# Reading the interface between a minibinder and a HAD family hydrolase

The target is a HAD family hydrolase from Cyanophyceae.

Target sequence: MIAYHDRDGHLCRPYPQYVPNWENLTPYQRGNPFYIKAPDQQQLLPGVKQLLSTYKYNFVVSNQRWHSGEKTIEDVVMEARWLMYQLPLNGFCFCYDSGETAWLLEDADSSPILLSSLYPHLIGTFRKPQAGMVKALQLHYNIPPGTPQILIGDRLTDQACAIAASIDFQWSDIARGYPDPATRN

Starting minibinder: PTPEERKELIKRFLKLATEVQRKFSAGGKEGMDAAKAGIDEMEAIAKQFKREDELADELRDVIEDYRAAL

In silico complex, binder last:
């Protein structure tokens, strides 16, 4: 089985000491990547290493904010490299705009690949809830149709992405071995 | 909203999010005007949730991202 993973609120979150008012925040609010200011400030969530060990291939599909002046593509790439050194990830894909482009790191040391130039028919669809990143990875890694595939995330846009890609979906906390949040539905 | 009403609102919100992305991709004045109208609709849906509802934070974050692209 192949797994596609969200980054923020699933694989990692900021360390609590960097997040103001931590004790009053919801799990969603605690996953805010604004409080990750360097690659090593990404705290792995409990159970992520165990979870990834159960899948043959693990990819990341991450929406990154494209707000001017926050993070650069280079910042996101460095954060992705850090995670790929820590976790058995076979590819790290992210969208840094409204869906026009997506970037792929094939491993922690590779140069980023611009997927929108390889798969122009997916332009406009890369940002979740659309499934362009998943579809680009399926093409790039020659994943046969009907291969068992699951997307794991903590957001409604992740669930919608899985539906748009016609693959299975699971909530991060359930997949990592924690109780199902009662308020998700 | 009731649990069933919440599910329908979320479904409509996500459909609008996809449509707005298509309008950004179309571009130009017409695309951006249509995207803005879609974002306004998304905001109207998000306002039907209580501010304290943790789901509302997620919806507002999507709206904030999209408005920044206008």
């Amino acid at each position: 089985m192949i797994a596609y993973h969200d980054r923020d609120g699933h694989l990692c979150r900021p360390y609590p000491q960097y997040v103001p008012n931590w004790e009053n925040l919801t799990p969603y609010q605690r996953g805010n990547p604004f409080y990750i200011k360097a690659p090593d400030q990404q705290q792995l969530l409990p159970g992520v290493k165990q979870l990834l060990s159960t899948y043959k291939y693990n990819f990341v599909v991450s929406n990154q904010r494209w707000h001017s002046g926050e993070k650069t593509i280079e910042d996101v790439v460095m954060e992705a490299r850090w995670l790929m050194y820590q976790l058995p990830l076979n590819g790290f894909c992210f969208c840094y705009d409204s869906g026009e482009t997506a970037w792929l790191l094939e491993d922690a040391d590779s140069s980023p690949i611009l997927l929108s130039s390889l798969y122009p028919h997916l332009i406009g669809t890369f940002r979740k809830p659309q499934a362009g990143m998943v579809k680009a990875l399926q093409l790039h890694y020659n994943i046969p149709p009907g291969t068992p595939q699951i997307l794991i995330g903590d957001r409604l846009t992740d669930q919608a992405c899985a539906i748009a890609a016609s693959i299975d979906f699971q909530w991060s906390d359930i997949a990592r071995g924690y109780p199902d949040p009662a308020t998700r539905n | 909203p009731t649990p069933e009403e919440r599910k329908e609102l979320i479904k409509r919100f996500l459909k609008l999010a996809t449509e707005v992305q298509r309008k950004f991709s179309a571009g130009g004045k017409e695309g951006m005007d249509a995207a803005k109208a879609g974002i306004d609709e998304m905001e109207a849906i998000a306002k039907q949730f209580k501010r304290e509802d943790e789901l509302a934070d997620e919806l507002r974050d999507v709206i904030e991202d999209y408005r920044a692209a206008l």

All structures here are predicted, and every verdict on binding is computed from them rather than measured.

## The two binding helices

Do E54M and Y66K together improve or worsen binding relative to the starting sequence, our initial working design? They are predicted to worsen it greatly. Both sit in the binder's helix 3, where E54 rests against the target's T26 and hydrogen-bonds to T183, while Y66 lies against the target's W66. Methionine cannot make the same hydrogen bond, and lysine replaces an aromatic ring with a flexible, charged chain. Either could matter, but the new design has no reliable pose to inspect. The working design stays.

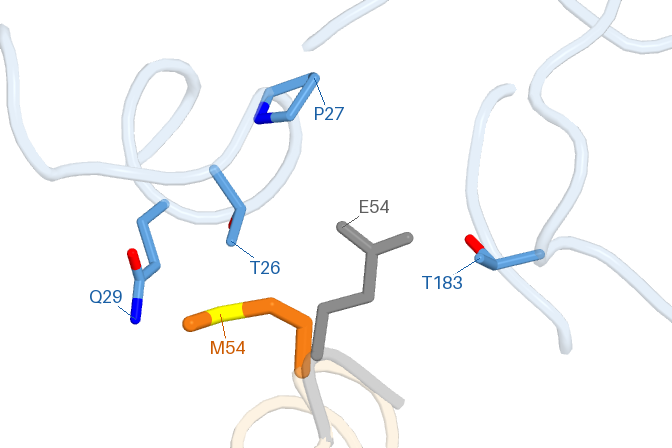
E54M, laid onto the earlier pose near target T26, P27, Q29 and T183, with the old side chain gray, the new one orange and target residues blue. Dashes in these pictures mark polar contacts in a single prediction; the text counts only contacts that most of the models share.

In which direction do R22K and F24T, both in helix 1, shift affinity? Sharply downward, by prediction. Lysine 22 only grazes the target's Q130, just as arginine did. F24 brushes the target's S98 and E100, whereas threonine keeps no steady contact. Elsewhere, the binder's Y66 loses its contact with the target's W66. The large ring at 24 may help organize this part of the interface, although the changes are not tested separately.

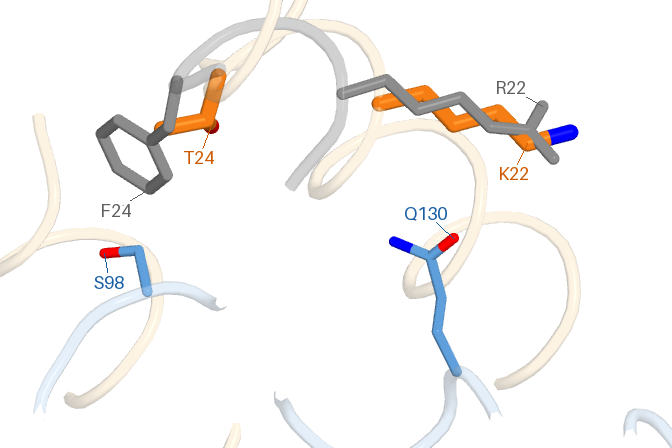
F24T and R22K, with target S98 and Q130.

Are I10L and E54A tolerated without loss of affinity? No, a large loss is predicted. I10, in helix 1, sits against the target's L156, which leucine hardly reaches despite having the same atoms. Alanine 54 gives up the contact with the target's T26 and the hydrogen bond to T183, and just skims A182. Both positions loosen their hold, so either may be responsible.

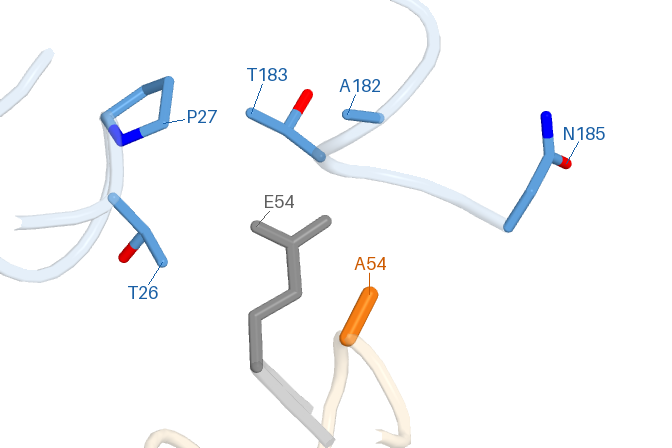
E54A, with target T26, P27, A182, T183 and N185.

How should a design with L14N and D61E rank against the working design? Far below it in predicted binding. The binder's L14 covers the target's L156 and A160, a nonpolar patch that should suit leucine better than a polar amide. D61 lies against the target's Y28 and hydrogen-bonds to it, and glutamate would carry that acid group one carbon farther out. No dependable pose emerges, so these explanations rest on the old contacts alone.

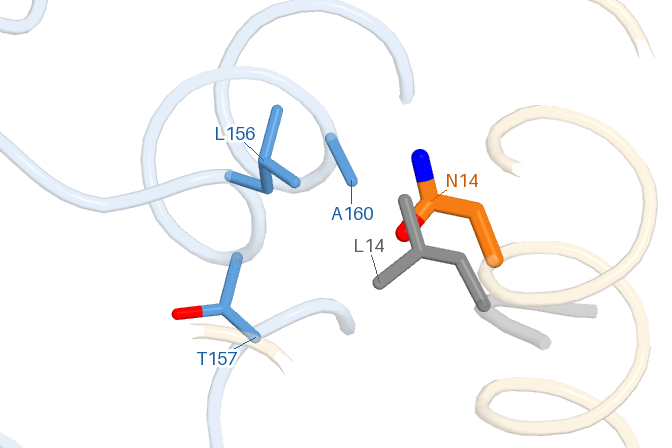
L14N, with target L156, T157 and A160.

How does a design with S25L and E58I stack up against the working design? The prediction puts it far behind. The binder's S25 hydrogen-bonds to the target's E100. E58 lies along the target's Y28, R155 and L156 and hydrogen-bonds to the backbone of L156. Neither replacement side chain can form a hydrogen bond, and the complex cannot be modelled with confidence. Losing the well-connected glutamate is a plausible cause, though leucine may also fit poorly.

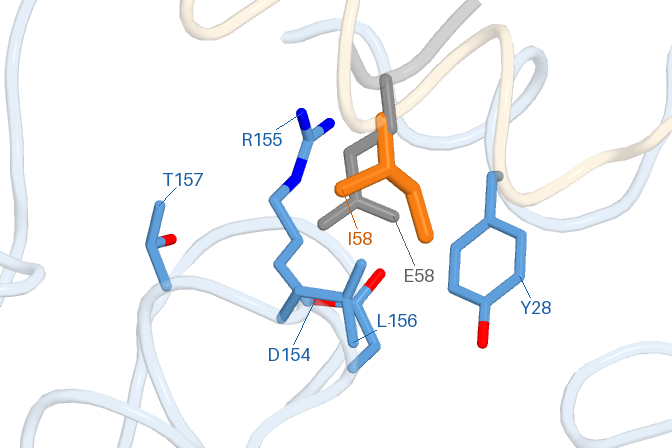
E58I, with target Y28, D154, R155, L156 and T157.

Do E58G and A69S reduce affinity? Yes, predicted affinity falls steeply. Glycine 58, a poor helix former, loses the glutamate's hydrogen bond and only skirts the target's R155 and T157. Position 69 trades contact with the target's W66 for a hydrogen bond to S98, and the pose shifts. The binder's L14 leaves L156 for P129, and its T18 leaves Q130. Its Q21 now bonds to the backbone of S98 instead of K128 and meets G124. This suggests that E58, A69 or both help hold the binder in register.

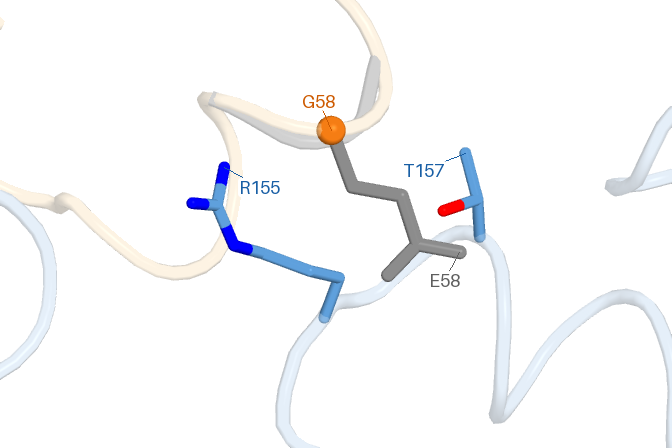
E58G, with the old binder laid onto the new pose near target R155 and T157.

## Around the target's R127, Y28 and S98

Do Q21L and D65E improve or worsen binding? They improve it, according to the prediction. Q21, in helix 1, touches the target's R127 and hydrogen-bonds to Q130 and the backbone of R127 and K128. Leucine gives up those bonds and nestles against S98 and R127. In helix 3, D65 forms salt bridges with the target's R65 and R127, hydrogen-bonds to H67 and touches W66. Glutamate keeps the R127 bridge and the W66 contact.

Polar contacts are lost, yet the design gains. Burying a polar group costs it its bonds to water, so a well-fitted leucine may be the better bargain, though the longer acid at 65 could also contribute. Both changes enter the working design.

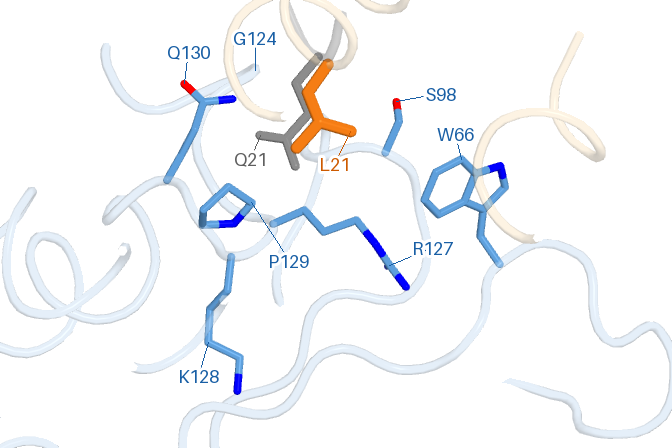
Q21L, with target W66, S98, G124, R127, K128, P129 and Q130.

Which way do L21V and E64L move affinity? It is expected to drop a long way. Valine is shorter than leucine and branches close to the backbone, so it may fail to reach the target's S98 and R127. E64, in helix 3, has only glancing contact with the target's R65, but leucine removes a potentially helpful negative charge there. With no trustworthy pose, neither idea can be checked, and the working design is unchanged.

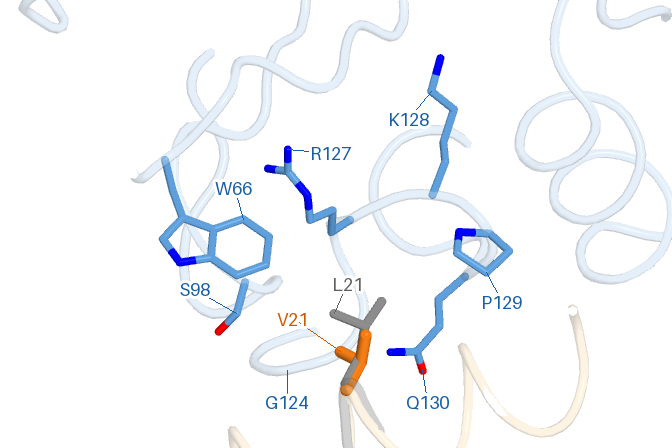
L21V, laid onto the earlier pose near target W66, S98, R127 and Q130.

Can the binder take L55F and E58S without losing affinity? No, the modelled loss is large. Phenylalanine 55, in helix 3, meets the target's L156 as leucine did. Serine 58 still touches Y28 but loses R155, L156 and the backbone hydrogen bond, and the binder's L14 comes away from T157. Being polar is probably not enough at 58, where glutamate also supplies reach and charge. The added bulk at 55 may contribute too.

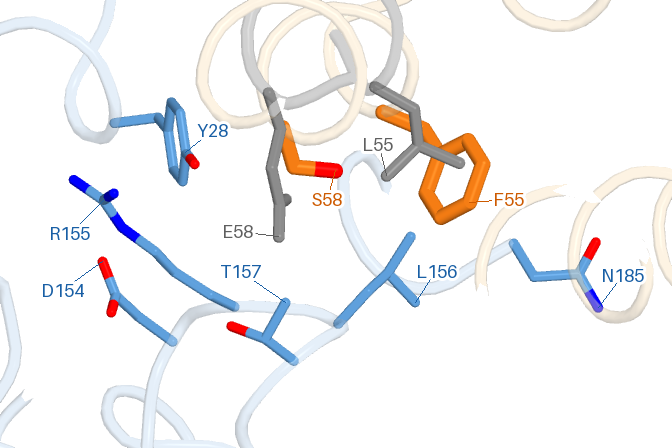
E58S and L55F, with target Y28, D154, R155, L156, T157 and N185.

Where should a design with S25E and E64D be ranked? Far beneath the working design, as computed. In place of serine's hydrogen bond to the target's E100, glutamate 25 touches W66 and S98 and bonds to the side chain and backbone of S98. It also lands close to the like-charged D97. Aspartate 64 loses the faint contact with the target's R65.

The pose moves as well: the binder's L14 gains P129 and loses A160, T18 leaves Q130, D57 leaves Y28, and D61 picks up Q29. Repulsion from the target's acidic loop may outweigh the new hydrogen bonds.

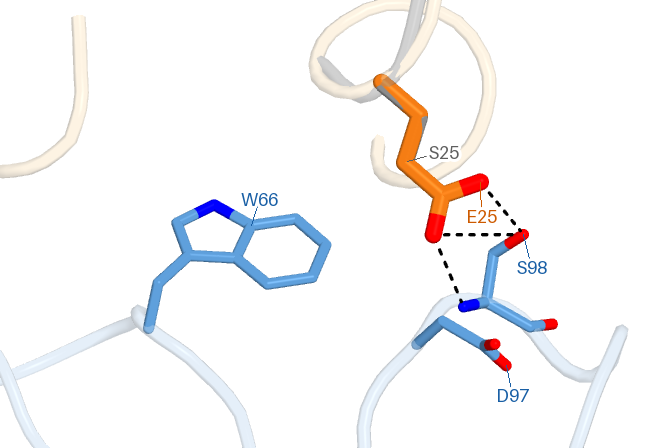
S25E, with the old binder laid onto the new pose near target W66, D97 and S98.

How do F24W and D61S compare with the working design? They trail it by a wide margin in predicted binding. Tryptophan 24 settles against the target's W66, where phenylalanine only brushes W66 and S98. Serine 61 keeps both the contact and the hydrogen bond with the target's Y28, although the binder's D57 loses its own contact with that ring. These modest differences do not readily explain so large a drop.

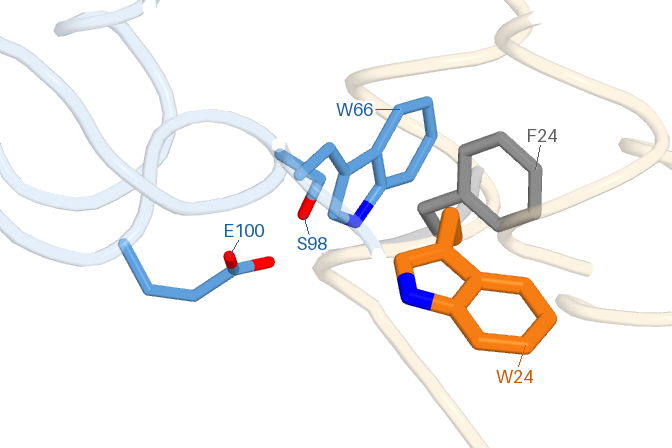
F24W, with target W66, S98 and E100.

Do S25V and L55A lower affinity? No, it is predicted to rise. Valine 25 surrenders the hydrogen bond to the target's E100 and instead fits against S98, E100 and G124. Alanine 55 retains only a light touch on the target's L156. A compact nonpolar group may suit the loop surface at 25, while the smaller residue at 55 may let helix 3 sit more comfortably. Neither can be credited alone, and both are carried into the working design.

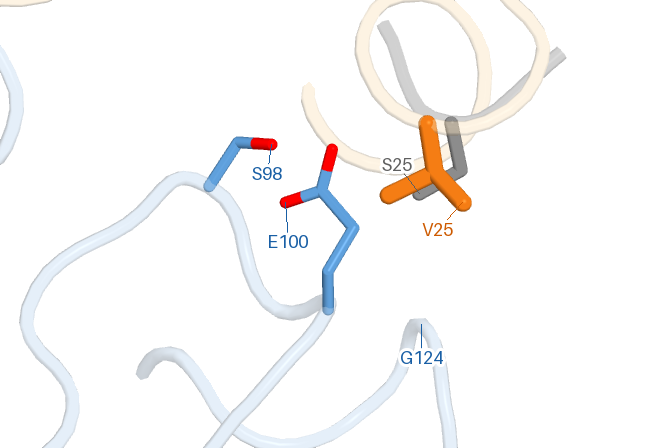
S25V, with target S98, E100 and G124.

## The rim and the neighboring loops

Is binding improved or worsened by R6M and E54Y? Neither; the prediction is about neutral. R6, early in helix 1, lies against the target's N185, and methionine makes no lasting contact. E54 by now only skims the target's T26, P27 and T183, whereas tyrosine rests on T183 and R184. A gain may offset a loss, or both rim positions may matter little in this pose. The changes are not kept.

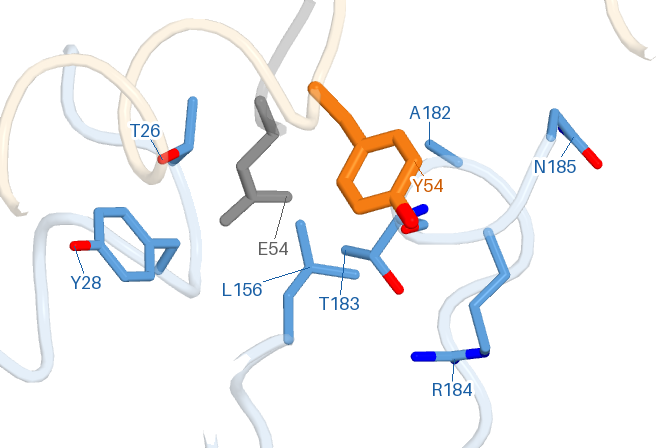
E54Y, with target T26, Y28, L156, A182, T183, R184 and N185.

In which direction do L21F and A55V push affinity? Strongly downward, the modelling suggests. In the working design, the binder's L21 fits among the target's W66, S98 and R127, and A55 sits just at the edge of L156. Both replacements add bulk. A rigid phenyl ring may not fit the leucine's space, and valine is less at home in a helix than alanine. The pose is too uncertain to confirm either idea.

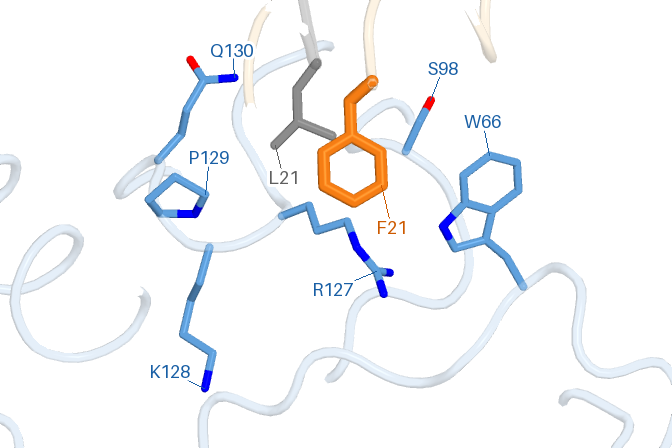
L21F, with target W66, S98, R127, K128, P129 and Q130.

Is affinity preserved with V25K and L59Y? No, it is expected to fall heavily. Lysine 25 touches the target's I123 and G124 and hydrogen-bonds to the backbone of I123, abandoning valine's contacts with S98 and E100. It forms no salt bridge with the acidic loop. Tyrosine 59, in helix 3, makes fuller contact with the target's L156 than leucine does. The new contacts apparently cannot repay the lost fit at 25 or possible crowding at 59.

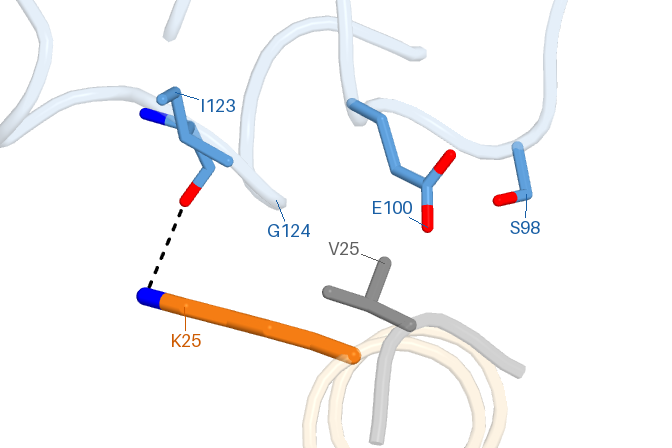
V25K, with target S98, E100, I123 and G124.

What rank does a design with D57Y and E58F earn? One far below the working design in predicted affinity. The binder's D57 leans on the target's Y28 and hydrogen-bonds to Q29, while E58 spans Y28, R155 and L156. Aromatic rings might seem good partners for Y28, but they remove both negative charges and the side chain's bond to the L156 backbone. No convincing pose results. The outcome fits a need for glutamate at 58 without isolating it.

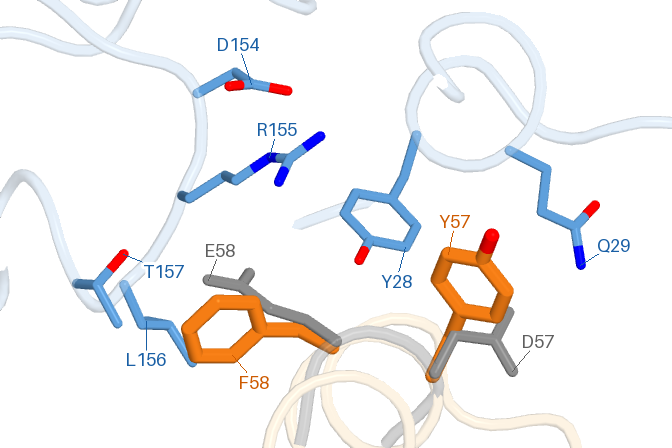
E58F and D57Y, laid onto the earlier pose near target Y28, Q29, R155 and L156.

How does a design with R22Q and F24W measure up? It is modelled as far behind the working design. Glutamine 22 gains a hydrogen bond to the target's Q130. F24 now rests against the target's W66 and S98, but tryptophan keeps only W66, and the binder's L21 loses its contact with that same residue. The larger ring may disturb its neighbor's fit. F24W also accompanies the earlier drop with D61S, which strengthens the suspicion.

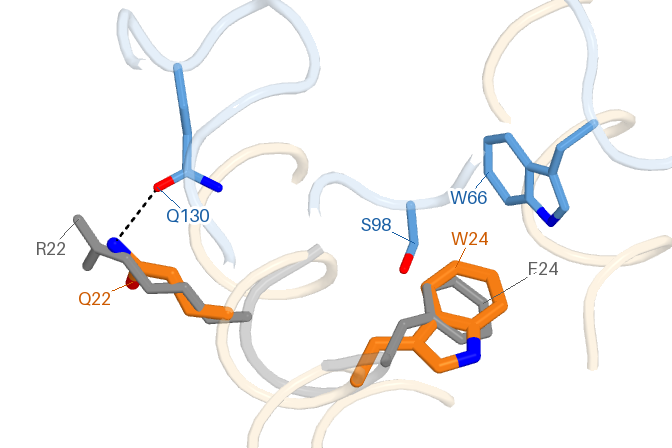
F24W and R22Q, with target W66, S98 and Q130.

Do L21G and R22K weaken binding? Yes, severely, according to the prediction. Glycine removes the side chain lodged among the target's W66, S98 and R127, leaving a trace of contact with S98. Lysine 22 grazes Q130 much as arginine does. The binder's F24 also loses W66, and its D61 no longer lies against Y28. The gap at 21 and a less stable helix are the likelier causes, though R22K is never tested alone.

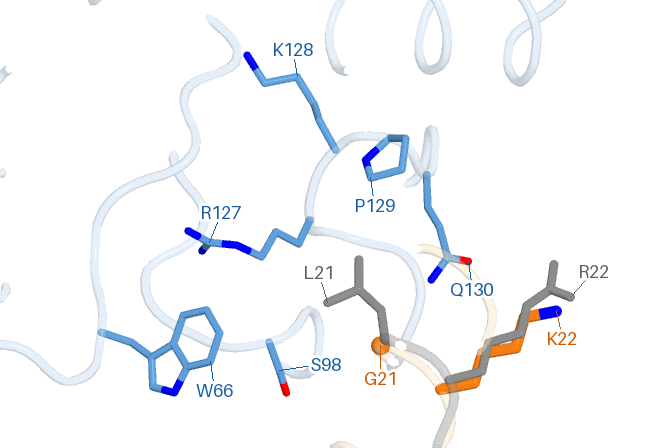
L21G and R22K, with target W66, S98, R127, K128, P129 and Q130.

## What the target wants from a binder

The best design carries Q21L, S25V, L55A and D65E. It has a confidently modelled interface and is predicted to bind better than the start.

Its sequence: PTPEERKELIKRFLKLATEVLRKFVAGGKEGMDAAKAGIDEMEAIAKQFKREDEAADELRDVIEEYRAAL

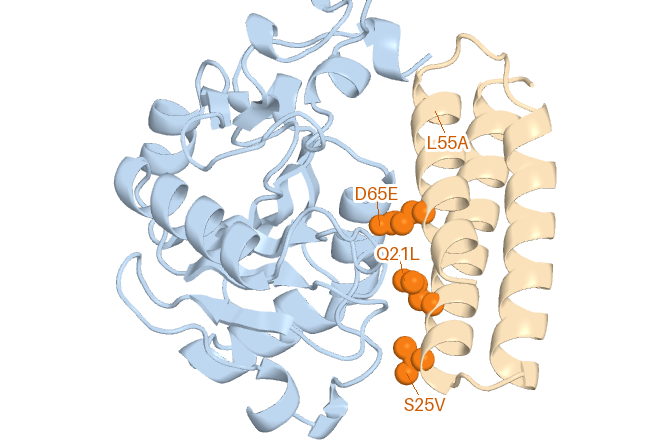
The whole final complex, with the target pale blue, the binder pale orange and side chains that differ from the start as orange spheres.

Because the changes come in pairs, preferences at single positions are inferences. On helix 1, the predictions favor well-fitted nonpolar side chains: I10 and L14 against the target's L156 patch, and L21, F24 and V25 against the loops bearing W66, S98 and R127. The binder's T18 adds contact with Q130.

On helix 3, they favor acids with the right reach. E58 meets the target's Y28, R155 and the L156 backbone, D57 and D61 bond to Q29 and Y28, and E65 pairs with R127. The binder's Y66, A68 and A69 cover the target's W66 and H67. Position 55 can be as small as alanine, and the rim at 6 and 54 shows some latitude.

The predictions argue against replacing E58, making 14 polar, exchanging L21 or F24 for much smaller or larger residues, and placing a long charged side chain at 25. At this site they tend to reward a close fit that preserves neighboring contacts over an extra hydrogen bond.